A methionine on one helix of our target, an HPt domain-containing protein from an unclassified Bacteriovorax, meets the starting nanobody in two ways: through nonpolar packing and through a hydrogen bond to its backbone. Every structure and every effect on binding described here is computed, and none is measured.

The target sequence is: MSANEMTDVFVDEVKLIKVELSGYLTEMMKTKIDHVDRSFFEKFGQAVDRIYGTAATMGYSEIADYCKAIKDVTYMASRSDNMQGHKKVIRMMIECIQNLEEMCSWIYKPKEITLHKNKLIAEVRRAERLNKQEFYSVDKKSCA

The starting binder is: EVQLVESGGGLVQAGGSLRLSCVASGITGPLLLQAWYRQPPGNERDWVATIIGSDTNYADSVKGRFTVSRDNAKNTLYLQMNSLEPEDTATYYCWDADNKIWGQGTLVTVSS

Modelled complex:
Amino acid sequence: MSANEMTDVFVDEVKLIKVELSGYLTEMMKTKIDHVDRSFFEKFGQAVDRIYGTAATMGYSEIADYCKAIKDVTYMASRSDNMQGHKKVIRMMIECIQNLEEMCSWIYKPKEITLHKNKLIAEVRRAERLNKQEFYSVDKKSCA
Amino acid sequence: EVQLVESGGGLVQAGGSLRLSCVASGITGPLLLQAWYRQPPGNERDWVATIIGSDTNYADSVKGRFTVSRDNAKNTLYLQMNSLEPEDTATYYCWDADNKIWGQGTLVTVSS
Repeated sequence: MSANEMTDVFVDEVKLIKVELSGYLTEMMKTKIDHVDRSFFEKFGQAVDRIYGTAATMGYSEIADYCKAIKDVTYMASRSDNMQGHKKVIRMMIECIQNLEEMCSWIYKPKEITLHKNKLIAEVRRAERLNKQEFYSVDKKSCA
Repeated sequence: EVQLVESGGGLVQAGGSLRLSCVASGITGPLLLQAWYRQPPGNERDWVATIIGSDTNYADSVKGRFTVSRDNAKNTLYLQMNSLEPEDTATYYCWDADNKIWGQGTLVTVSS
């Protein structure tokens, strides 16, 4: 399988999963309330985890890191009742769909790849900060 | 201030078509997730369609007949409604998830 054929297979997989992700967000928005069905955070993360696995296997390191970061924060949101955190993660999930849509185009454009990879690196750091700030206990009893 | 204004509603016979528009003004950032809802007379507001980027989702009752689309240059959300049925009679509202605001609504009446 040529490099272009492998990229086409990856992009086709991402497009299918992206539609699934949009479905989960749609279900969350149908309730349009203060208390979202938290199971959709986990379903979203599980679907993004499939993109992470394929990206990691194929050597798309920055895409894999981004998908892992999104998976991690959505899993933490699914286990939390922090409503402020939920709103921030929902925004990040919406942006994830847009980022994946753009990735399906720029992955074919070598002259643009570095800029887009740098954006993904910044997005990973943003997701990790949000996860820590909203869902992790920063007040640890670690003075052992 | 972000405002949403729907237009394009009116009276149409069953089997007909209408195109609704929702123009957003006062926008300070990208509009990524928007939706159409409708409120039939005497009933609760029901979800109709959602658009996120290029991805669209539809309520089963309108799937195949309605198409949601967006022109980002004009900050305008559209709902193309084909093969209209009397049960589609409702006030149609656009909603913007990014700013959590509703439009004022546009009435659609489908006569048999």

Residues are numbered sequentially along each chain, not by an antibody scheme. That methionine is the target's M29. The site spans two helical stretches, one carrying K18, S22, T26 and M29, the other R91, I94, I97 and E101. Each trial alters the best design so far, which we call the template.

We begin in the binder's CDR2 with N57->F, which scores above the starting design. The asparagine hydrogen-bonds to the target's T26. Phenylalanine gives up that bond but lies across S22, G23 and T26, and binder T50 and W102 also gain contacts. Glycine has no side chain, so G23 plausibly leaves a flat spot that suits a ring. F57 goes into the template.

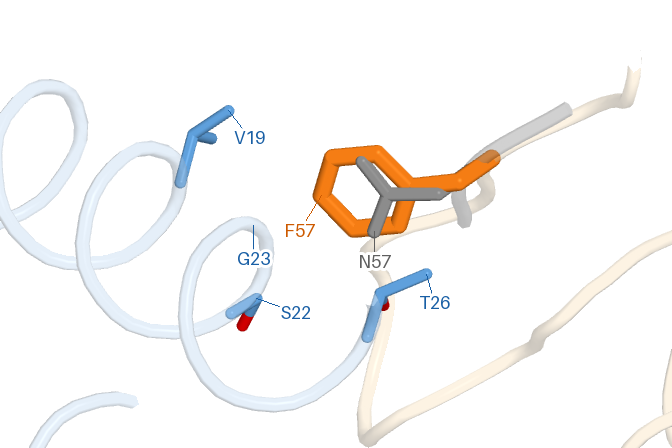
N57->F, with the old side chain in gray, the new one in orange, and target V19, S22, G23 and T26 in blue. These views use one predicted model apiece and draw its polar contacts as dashes; the text follows the consensus of the predictions, so the two can differ.

In CDR3, D98->Y scores about level with the template. Both residues hydrogen-bond through their backbone to target R91. Tyrosine also leans on R91, I94 and E95 and bonds to E95, but binder L32, T50 and S54 each lose a contact. Gains and losses may cancel, and the template keeps D98.

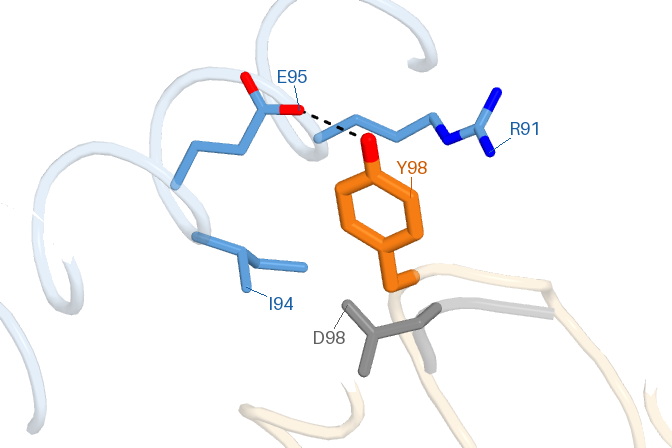
D98->Y beside target R91, I94 and E95.

The CDR1 change L33->M scores above the template. The leucine rests against target I94, whereas methionine reaches L25 and M29 as well. Its longer, flexible chain seems to suit this nonpolar patch spanning both helices, even though binder W95 lets go of M29. M33 is carried forward with F57.

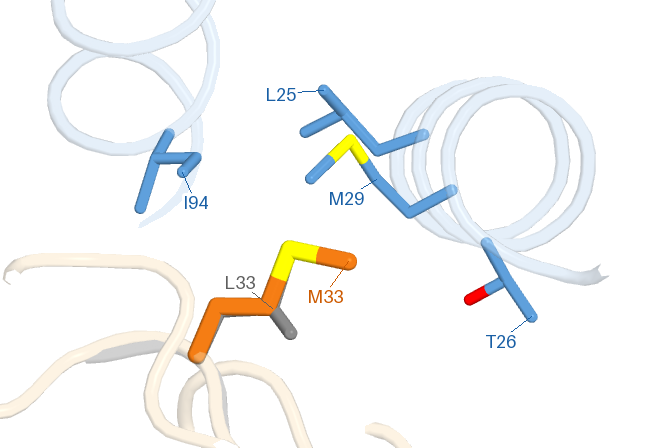
L33->M among target L25, T26, M29 and I94.

With I52->L in CDR2, the design scores below the template. Isoleucine touches target S22 and I97, and leucine keeps both while adding L25. The contacts alone do not explain the drop, though moving the side chain's branch point may make the fit less comfortable. I52 stays.

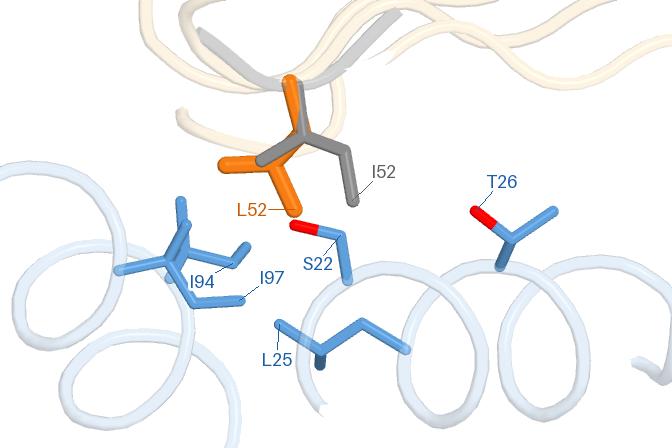
I52->L near target S22, L25 and I97.

The next trial combines M33->S in CDR1, F57->V in CDR2 and A97->Y in CDR3, and it scores below the template. Serine no longer reaches target L25, and valine misses G23. Tyrosine presses on target M29, I90 and I94, where alanine only grazes M29 and I94, while the binder's framework Y37 loses its hydrogen bond to the M29 backbone. We cannot assign blame to one change, and none is kept.

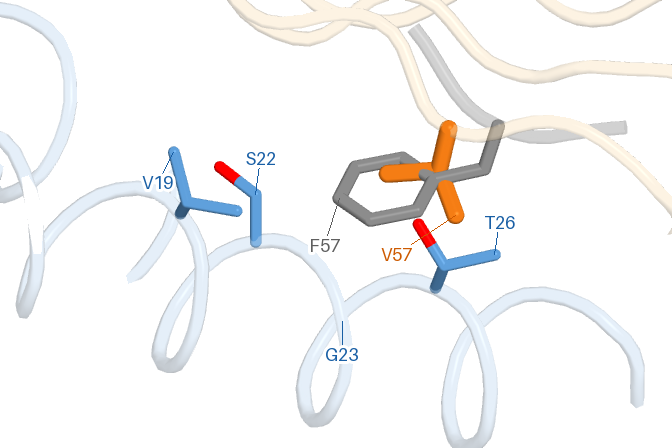
F57->V beside target V19, S22, G23 and T26.

F57->N, a return to the original CDR2 residue, scores below the template. The hydrogen bond to target T26 comes back, at the expense of packing on S22 and G23. As in the first trial, the ring's broad coverage appears to be worth more than that bond.

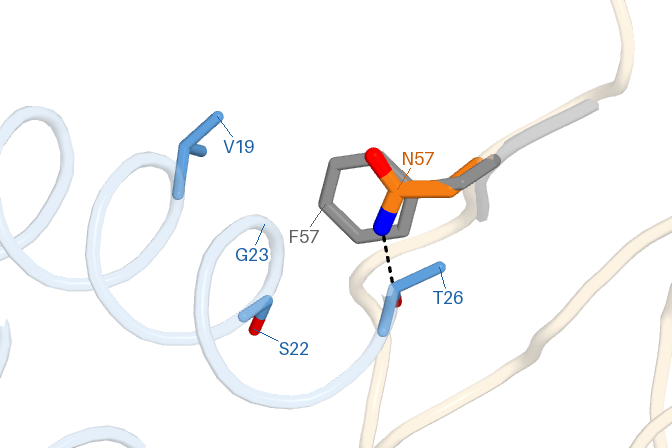
F57->N facing target V19, S22, G23 and T26.

Together, T50->I and I52->L in CDR2 and W95->Y in CDR3 score far below the template. I50 adds target M29 to its contact with T26, L52 again adds L25, and Y95 touches M29 where the tryptophan touches target I33. Binder A97 also settles against M29, and binder D55 leaves V19. Crowding around the methionine is one possible reading, but I52->L is already unfavorable alone and the other changes are not isolated. All are set aside.

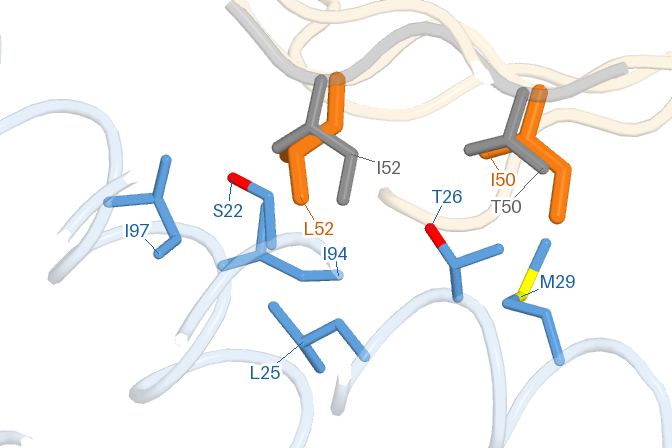
I52->L and T50->I with target S22, L25, T26, M29 and I97.

Back in CDR1, L32->V scores much the same as the template. Leucine touches target I94, E95 and Q98. The shorter valine loses E95, while binder W95 regains M29. The reach to E95 seems to matter little, and L32 stays.

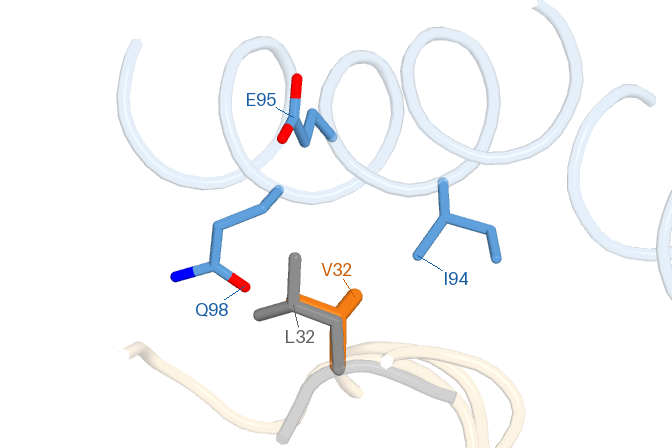
L32->V next to target I94, E95 and Q98.

At the same position, L32->T also scores about level. Threonine, shaped much like valine, touches target I94 and Q98 and adds a hydrogen bond to Q98. That brings no evident gain, perhaps because water serves these polar groups equally well. The template is unchanged.

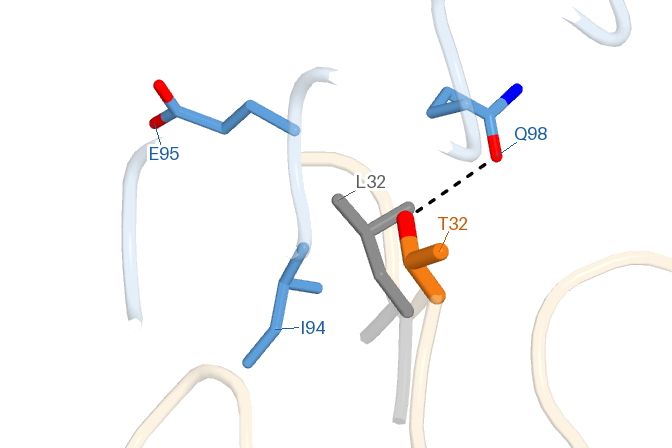
L32->T next to target I94, E95 and Q98.

F57->Y adds a hydroxyl to the CDR2 ring and scores far below the template. Tyrosine still covers target S22, G23 and T26, and it even hydrogen-bonds to the backbone of V19. However, binder T50 loses T26 and binder D55 loses V19. Accommodating the hydroxyl may shift the loop, although these small differences hardly explain so large a fall.

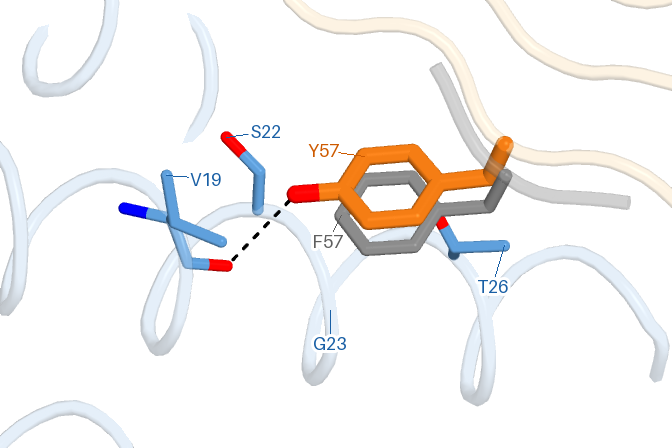
F57->Y against target V19, S22, G23 and T26.

Placing a charge there with F57->E gives a design that scores below the template. Of the ring's target partners, glutamate retains only T26. It gains no salt bridge, so any cost of shielding its charge from water probably goes unpaid.

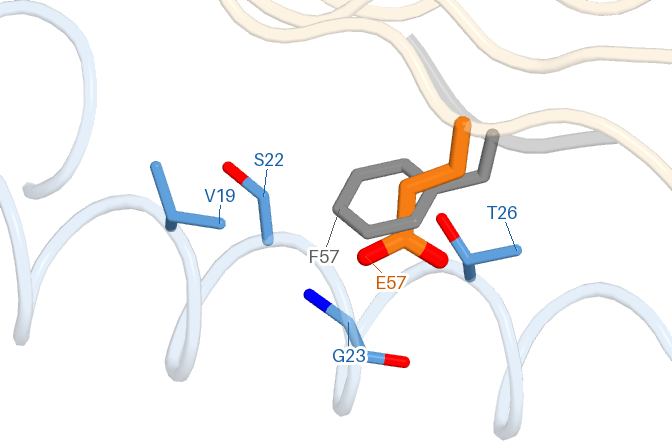
F57->E near target V19, S22, G23 and T26.

In CDR1, M33->D scores far below the template. Methionine nestles against target L25, M29 and I94, but the aspartate variant yields no reliable model of the complex, so we have no new contacts to read. A short, charged side chain is likely a poor match for that nonpolar patch.

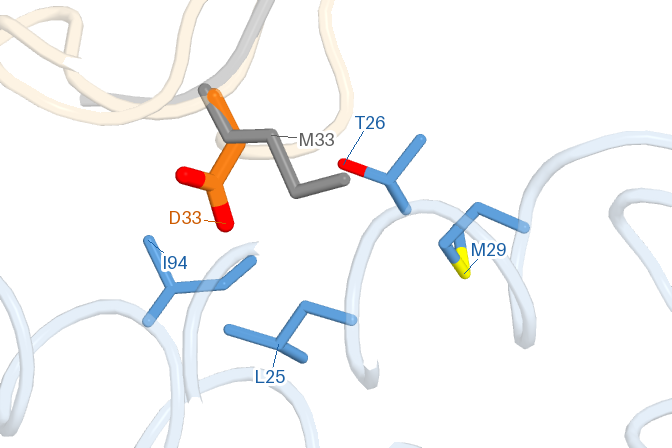
M33->D, laid onto the earlier design's pose, with target L25, T26, M29 and I94.

The CDR2 change F57->P scores below the template. Where phenylalanine spans target S22, G23 and T26, proline merely brushes T26. Lost packing is a likely cause, and proline may also constrain the backbone. F57 remains.

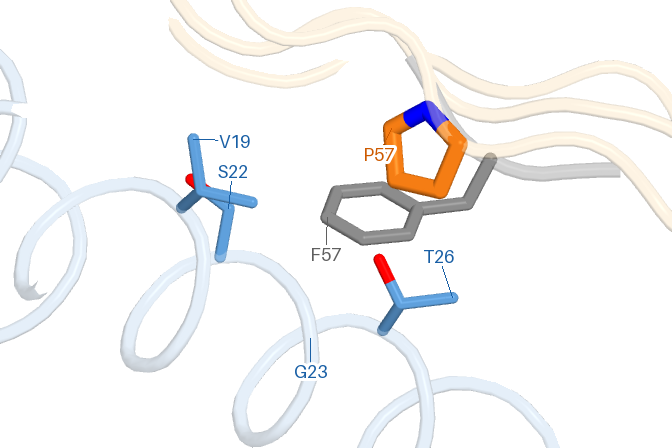
F57->P beside target V19, S22, G23 and T26.

Three CDR2 changes at once, I52->V, G53->V and F57->Q, score on a par with the template. V52 keeps target S22 and I97. Glycine only skims target Q98 and E101, whereas V53 sits against I97 and Q98. Glutamine holds G23 and T26 but misses S22, and binder S54 loses its backbone hydrogen bond to E101. The valines may offset the loss of the ring, but this trial cannot separate the effects. The template stands.

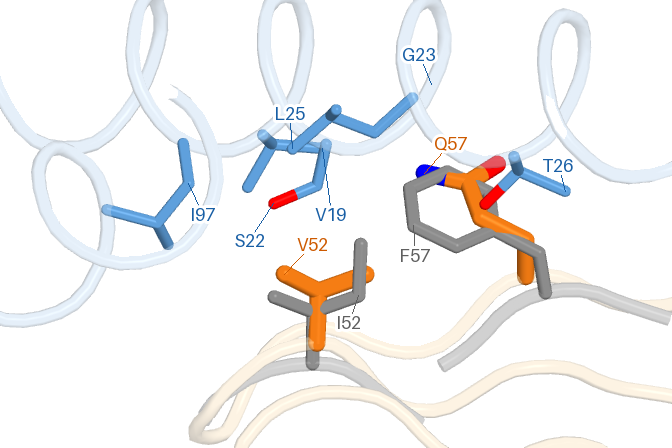
I52->V and F57->Q with target S22, G23, T26 and I97.

Combining I52->V and G53->V in CDR2 with D98->Y in CDR3 produces a design that scores above the template. V52 preserves the contacts with target S22 and I97, and V53 fills space against I97, Q98 and E101. Y98 keeps the backbone bond to R91, adds packing against R91, I94 and E95, and hydrogen-bonds to E95. Binder S54 again loses its backbone bond to E101 but retains its side-chain bond. D98->Y alone makes little difference on an earlier template, and neither valine is tested alone, so the credit belongs to the set. All three are kept.

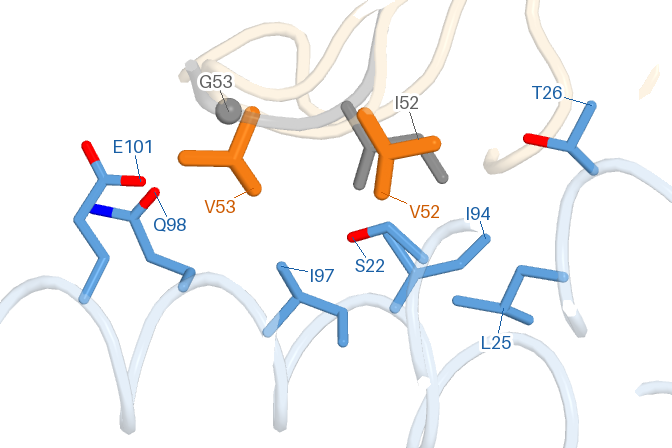
I52->V and G53->V among target S22, I97, Q98 and E101.

This is the best design overall. It carries L33->M, I52->V, G53->V, N57->F and D98->Y, scores far above the start, and has a confidently predicted interface.

Its sequence is: EVQLVESGGGLVQAGGSLRLSCVASGITGPLLMQAWYRQPPGNERDWVATIVVSDTFYADSVKGRFTVSRDNAKNTLYLQMNSLEPEDTATYYCWDAYNKIWGQGTLVTVSS

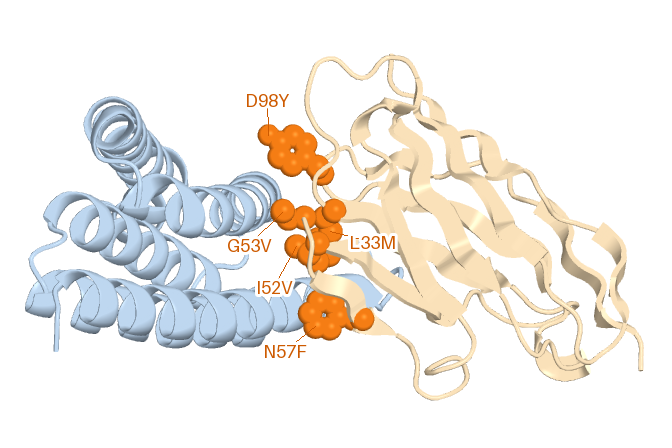
The whole final complex, with the target in pale blue, the binder in pale orange, and side chains that differ from the start as orange spheres.

So what does this target want from a binder? The predictions favor a long, flexible nonpolar side chain at binder position 33, where methionine joins target L25, M29 and I94, and phenylalanine at 57, lying over target S22, G23 and T26. As a group, they also favor valines at 52 and 53 with tyrosine at 98. Around these sit contacts that persist but are never tested directly: binder D55 forms a salt bridge with K18, S54 bonds to E101, Y37 bonds to the M29 backbone, and W47 rests on T26 and K30. Binder position 32 is forgiving, accepting leucine, valine or threonine.

The predictions argue against leucine at 52 and asparagine, glutamate or proline at 57, and strongly against aspartate at 33 and tyrosine at 57. On this surface they favor well-fitted nonpolar packing, and an extra hydrogen bond is no guarantee of a gain.